The nanobody covered a mixed surface of helix and strand on a GGDEF domain-containing protein from Lactococcus formosensis. The strands offered aromatic rings, accessible backbone and a glutamate, while the helical side presented tyrosines and an isoleucine among charged residues.

Target sequence: MSFFDIDNFKHINDHYGHSLGDYVLKEICVLIKKHLRETGENGQLFRYGGDEFFLLFRNRKGEEVRDIMELIAKQISGCVFQASSNTIKTSISVGVVEITDKVTRDQAIYRVDKHLYIAKENGKNQVYFK

Starting nanobody (VHH): QVQLVESGGGSVQAGGSLRLSCAASGKTEYLFAMGWFRQAPGKEREGVAALRVGSRKTYYADSVKGRFTVSLDNAKNTVYLQMNSLKPEDTALYYCAAVNPIIRNFFSVESYDYWGQGTQVTVSA

Co-folded model of the target and the binder:
Amino acid sequence: MSFFDIDNFKHINDHYGHSLGDYVLKEICVLIKKHLRETGENGQLFRYGGDEFFLLFRNRKGEEVRDIMELIAKQISGCVFQASSNTIKTSISVGVVEITDKVTRDQAIYRVDKHLYIAKENGKNQVYFK
Amino acid sequence: QVQLVESGGGSVQAGGSLRLSCAASGKTEYLFAMGWFRQAPGKEREGVAALRVGSRKTYYADSVKGRFTVSLDNAKNTVYLQMNSLKPEDTALYYCAAVNPIIRNFFSVESYDYWGQGTQVTVSA
Repeated sequence: MSFFDIDNFKHINDHYGHSLGDYVLKEICVLIKKHLRETGENGQLFRYGGDEFFLLFRNRKGEEVRDIMELIAKQISGCVFQASSNTIKTSISVGVVEITDKVTRDQAIYRVDKHLYIAKENGKNQVYFK
Repeated sequence: QVQLVESGGGSVQAGGSLRLSCAASGKTEYLFAMGWFRQAPGKEREGVAALRVGSRKTYYADSVKGRFTVSLDNAKNTVYLQMNSLKPEDTALYYCAAVNPIIRNFFSVESYDYWGQGTQVTVSA
């Protein structure tokens, strides 16, 4: 399981307006879904709220999810989002946890939220898994 | 399974400050969110401030933004509400609340499973 948000999304909204912020958010989702389709990964994308999302993978180890999310994060950070006369660059910060029979849903959600916090505190634009 | 104990309530004149505390005990591992609610006489209970325990992300009602600050001392399992520039309309019984499952509405009473007894805050003109 991964949990991620868009880095500096408030700044994007404040500087470019909420319409362009919504455009960037939508384009990030399109990019992620395209990546999953092209690589044959079984990830499911869920919006939690604002600019925060879950991406859930079945039958994947935490290290595998980390590696998948690192590729996705790299593609997003390398992308230029064009809207009207504006060019926008951004990135995502990602927390990852492995879901096993020994981990409850509430434990997994707590840990992934904490891992997202660590990724942001470590400088954003990165994946944290432990 | 989770017990919440509020403290720090009292009486203060308008413009003053108070700091509320909420100590959590019991099965507190992996709480998703903790929040502060208040209820004035004859009013419905309303959300004031909330915090996600993992990410430390904070949420404020518009009526308290810039005046109130919610914070967490994870080592003590204690959430605080720093209330500055208090107004008579802040007079209410203040409740601490907590939840294990993930929630989306941080200011809905129905989102929270655990509640404290409340601590009274009175702000005189």

Numbering runs sequentially along each chain, with no antibody scheme. The structures and binding effects described here may be plausible, but all were computed and none was measured.

In the starting model, the binder's CDR1 laid Y30 against target Q107 and Y110, and F32 against target Y48 and I109. CDR2 brought R52 and K57 to the target's acidic residues. In CDR3, I102 nestled against target Y48, F54 and I109, while I103 and R104 hydrogen-bonded to the Y48 strand. This design was the initial reference, the running best on which each trial was built and against which it was judged.

Trial 1, P101F in CDR3, left predicted binding about the same. The proline had only grazed target D106, and the phenylalanine did no more, so the larger ring apparently found nothing useful to cover.

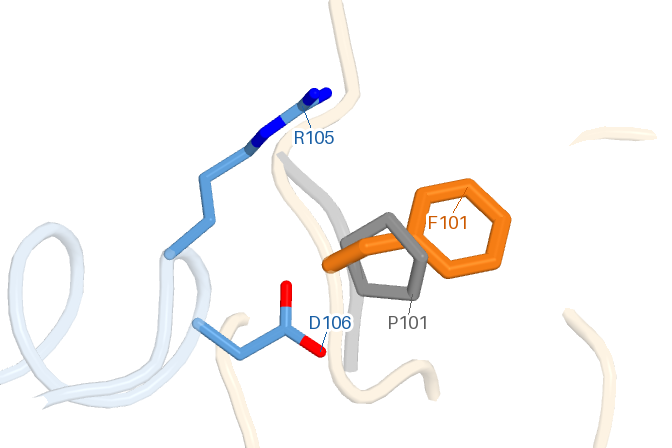
P101F near target R105 and D106, with the old side chain in gray, the new one in orange and target residues in blue. The close-ups each come from a single predicted structure, whose polar contacts are dashed; the discussion ignores those that don't recur across predictions.

Trial 2 combined I103L and R104L in CDR3 and gave a far poorer predicted binder. The backbone of I103 had hydrogen-bonded to target Y48, while R104 had lain against that ring and bonded to the backbone of target R47 and Y48. The variant could not be placed reliably. Leucine has no polar side-chain groups and branches differently from isoleucine, but the effects of these edits could not be separated.

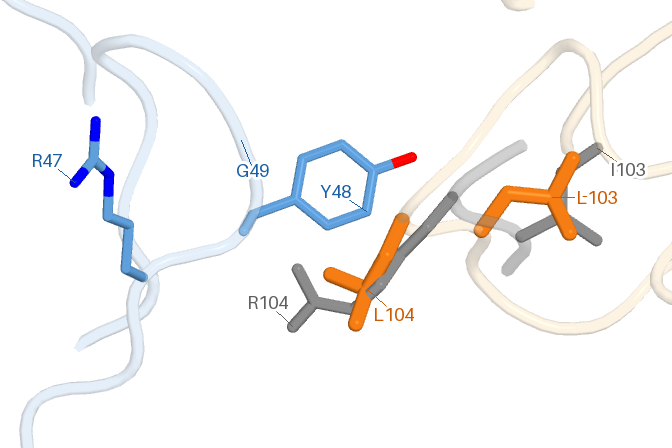
I103L and R104L beside target R47, Y48 and G49.

Y30N in CDR1 and R52E in CDR2, paired in trial 3, were expected to hurt badly. Binder Y30 had covered target Q107 and Y110, and binder R52 had rested on target F3 while forming salt bridges with target E52 and D113. No dependable complex emerged. A glutamate facing those carboxylates would probably be repelled, though losing the tyrosine ring may also have mattered.

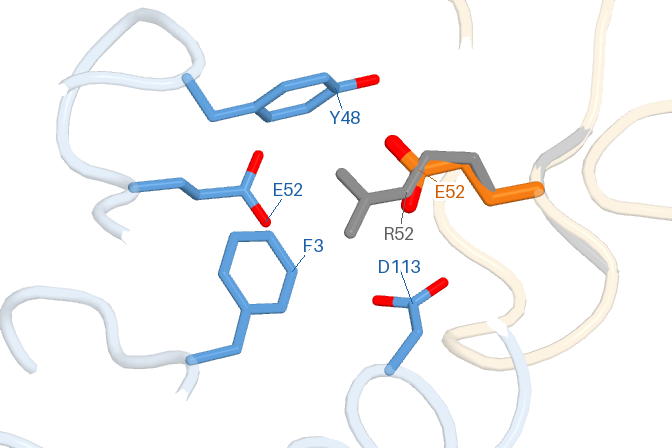
R52E, with the variant laid onto the earlier design's pose, among target F3, Y48, E52 and D113.

In trial 4, R56L in CDR2 and R104N in CDR3 together made little difference to predicted binding. Leucine took over the arginine's contact with target Y117. Asparagine stayed against target Y48 but gave up the hydrogen bonds to the strand's backbone. Either those bonds were worth little, or one edit offset the other.

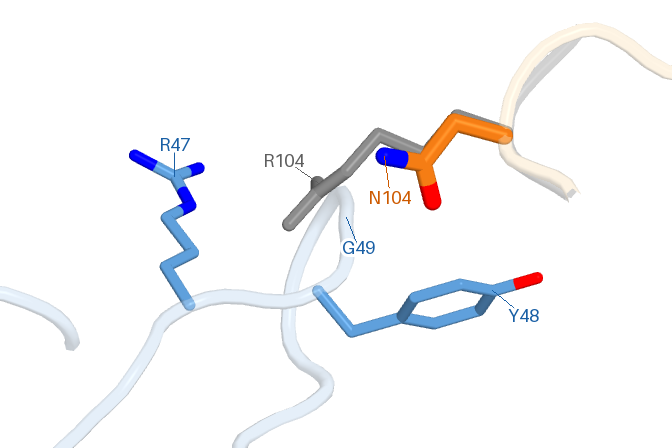
R104N alongside target R47, Y48 and G49.

Trial 5 introduced G54N in CDR2, and the result was a poorer predicted binder. The glycine had sat just within reach of target Y110, D113, K114 and Y117, and with asparagine the binder's placement became uncertain. A polar amide may have been too bulky, or hard to satisfy, so near the helix.

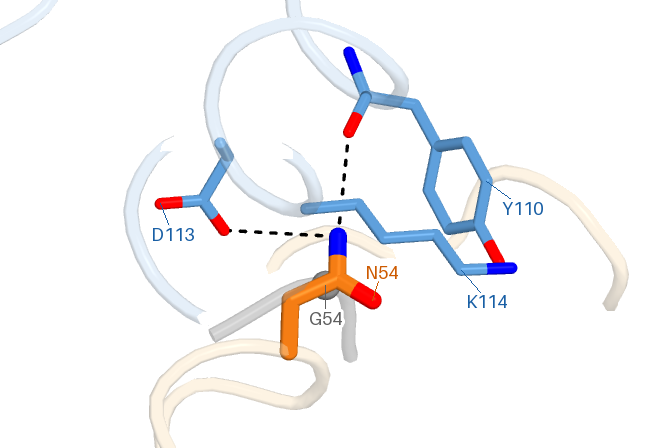
G54N facing target Y110, D113 and K114.

R52D, alone in trial 6, produced a much poorer predicted binder. The long, positive arginine had reached target F3, E52 and D113, whereas the aspartate variant had no well-defined binding mode. A short acid would neither span that distance nor complement the charge, which suggests that the change at this position could have sufficed to explain trial 3.

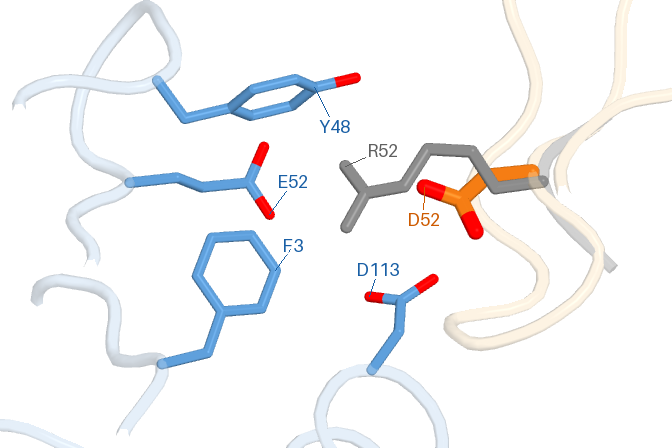
R52D, with the variant superposed on the earlier design's pose, near target F3, Y48, E52 and D113.

Trial 7 joined F32L in CDR1 to N100D in CDR3, a combination expected to hurt severely. Binder F32 had leaned on target Y48 and I109, while N100 had only skirted target D106. The new contacts could not be modelled with confidence. Leucine may have underfilled the ring's space, or aspartate may have been repelled by D106.

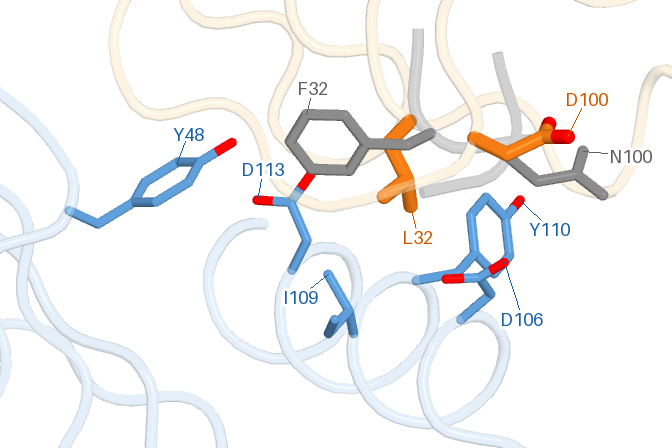
F32L and N100D with target Y48, D106, I109, Y110 and D113.

With F106L in CDR3, trial 8 yielded a far poorer predicted binder. The phenylalanine had made only glancing contact with target Y48, yet the leucine variant found no reliable position. The contacts do not explain so large a loss; perhaps the ring supported the shape of CDR3.

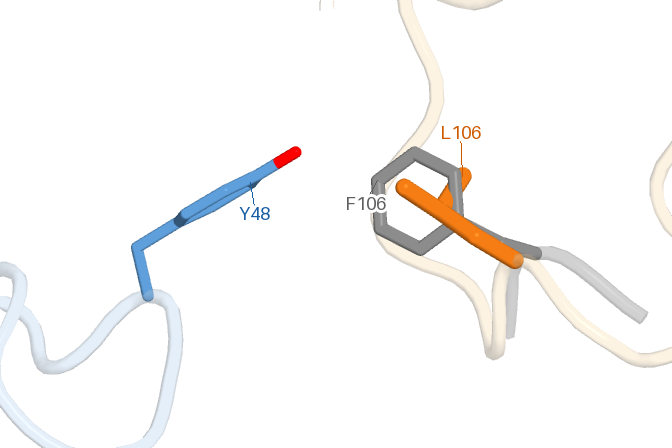
F106L next to target Y48.

Trial 9 made Y59N in CDR2 and F106A in CDR3, which were expected to hurt greatly. Both rings had been marginal at the interface, Y59 near target E52 and F106 near target Y48, and the variant's placement was unresolved. This fitted a structural role for the binder's F106, although Y59N could have contributed.

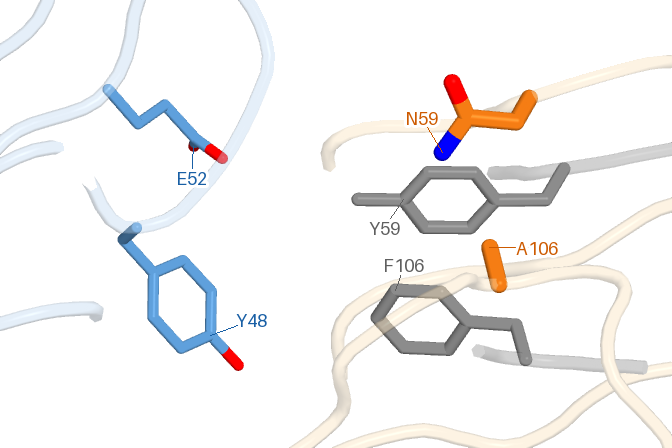
Y59N and F106A with target Y48 and E52.

In trial 10, the CDR3 edits N100H and R104T gave a far better predicted binder. Histidine, like the asparagine before it, only brushed target D106. Threonine kept contact with target Y48 without arginine's hydrogen bonds, and binder F106 now settled against Y48 too. The loop may have seated more favorably, but neither edit could be credited alone. Both were carried into the new reference.

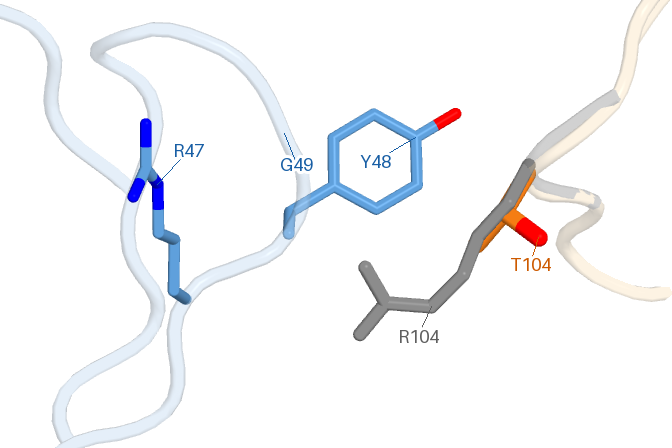
R104T beside target R47, Y48 and G49.

Y30E in CDR1 with G54L in CDR2 made trial 11 a much poorer predicted binder than that reference. The ring that had covered target Q107 and Y110 became a flexible acid, and the glycine by the target helix became a bulky hydrophobe. With no trustworthy model of the complex, lost aromatic packing and crowding both remained possible causes.

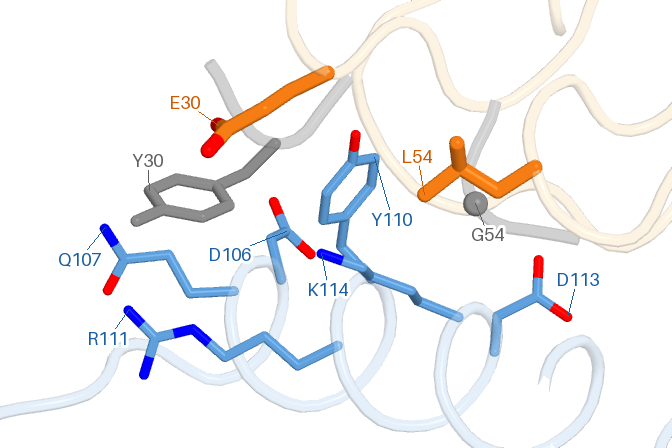
Y30E and G54L along target D106, Q107, Y110, R111, D113 and K114.

The edit in trial 12, G54A, was expected to help. Where glycine had scarcely reached the helix, the methyl group fitted against target Y110, D113 and K114. Nearby, binder K57 gained close contact with target E52, although S55 lost its backbone hydrogen bond to target D113 and R56 slipped off target Y117. Taken with the asparagine and leucine variants, this suggested a shallow gap with room for little more than a methyl. A54 joined the reference.

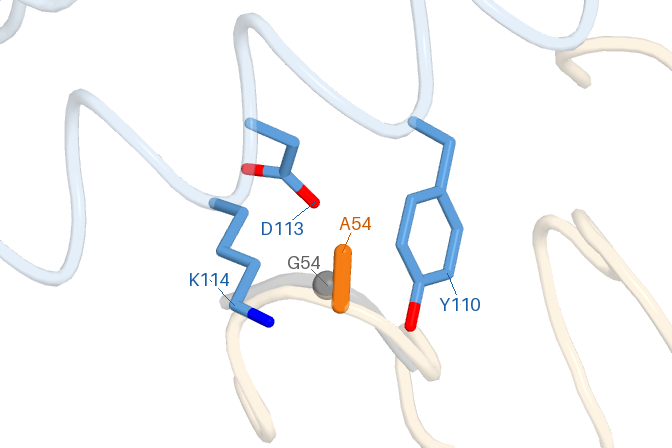
G54A facing target Y110, D113 and K114.

Trial 13, R52S, was a far poorer predicted binder. Serine could offer neither arginine's reach to target F3 nor its salt bridges with target E52 and D113, and the complex became ill-defined. Because serine is neutral, repulsion alone seemed insufficient to explain the losses at this position; the arginine's own interactions probably mattered.

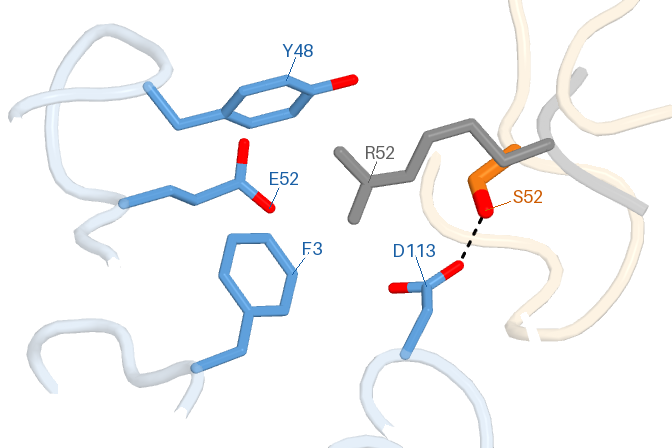
R52S among target F3, Y48, E52 and D113.

Trial 14 paired R56Y in CDR2 with the reversion T104R in CDR3 and produced a better predicted binder. R56 had been left without a steady partner, whereas tyrosine met target Y117, a plausible pairing of aromatic rings. R104 stayed against target Y48 and regained its hydrogen bonds to the backbone of R47 and Y48, while binder F106 drew away from Y48. The gain could not be assigned to either edit, and both passed into the reference.

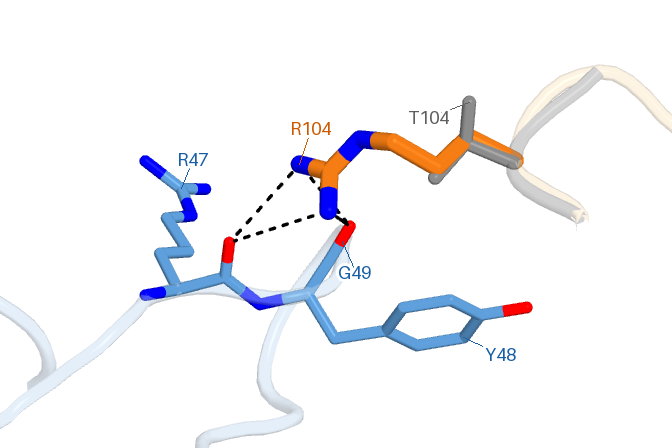
T104R alongside target R47, Y48 and G49.

R104K, in trial 15, was expected neither to help nor to hurt appreciably. Lysine still lay against target Y48 but lacked the hydrogen bonds to the strand, implying that they added little in this setting. The reference kept its arginine.

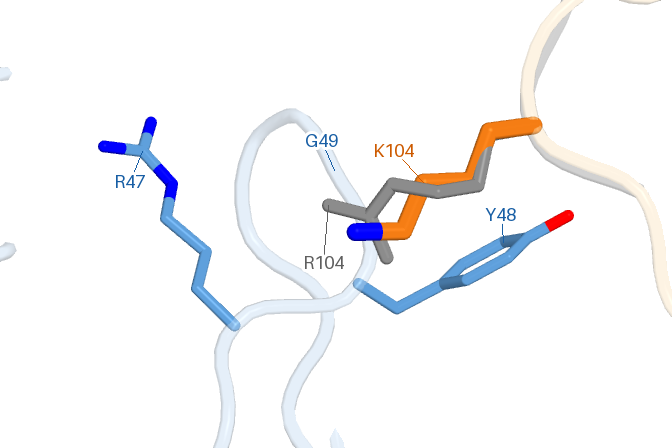
R104K near target R47, Y48 and G49.

The best design overall came from trial 14 and differed from the start by G54A, R56Y and N100H. It was a far better predicted binder than the starting nanobody, with a confidently modelled interface.

Final sequence: QVQLVESGGGSVQAGGSLRLSCAASGKTEYLFAMGWFRQAPGKEREGVAALRVASYKTYYADSVKGRFTVSLDNAKNTVYLQMNSLKPEDTALYYCAAVHPIIRNFFSVESYDYWGQGTQVTVSA

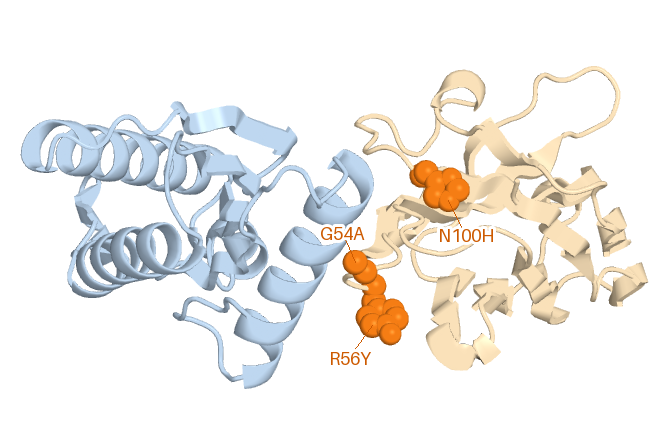
The whole final complex, with the target in pale blue, the binder in pale orange and the side chains that differ from the start as orange spheres.

For this target, the predictions favored a long, positive side chain at binder position 52, where arginine bridged target E52 and D113 with binder K57 close by. Along the helix, they favored a small alanine at binder position 54 and accommodated a tyrosine at 56 against target Y117. The binder's Y30, F32, V53 and I102 supplied nonpolar contact with the patch formed by target Y48, F54, I109 and Y110, and the backbone of binder I103 held the strand. Binder position 104 appeared more permissive, with arginine, lysine, threonine and asparagine all able to lie against target Y48. The binder's H100 and Y56 belonged to favored designs, though neither was tested alone.

The predictions argued against an acid or serine at binder position 52, asparagine at 54, and loss of the F106 ring, however little of the target it touched. They also counseled caution in replacing the binder's Y30, F32, Y59 or I103, or in putting leucine at 54 or 104 or aspartate at 100, although that evidence came only from paired edits.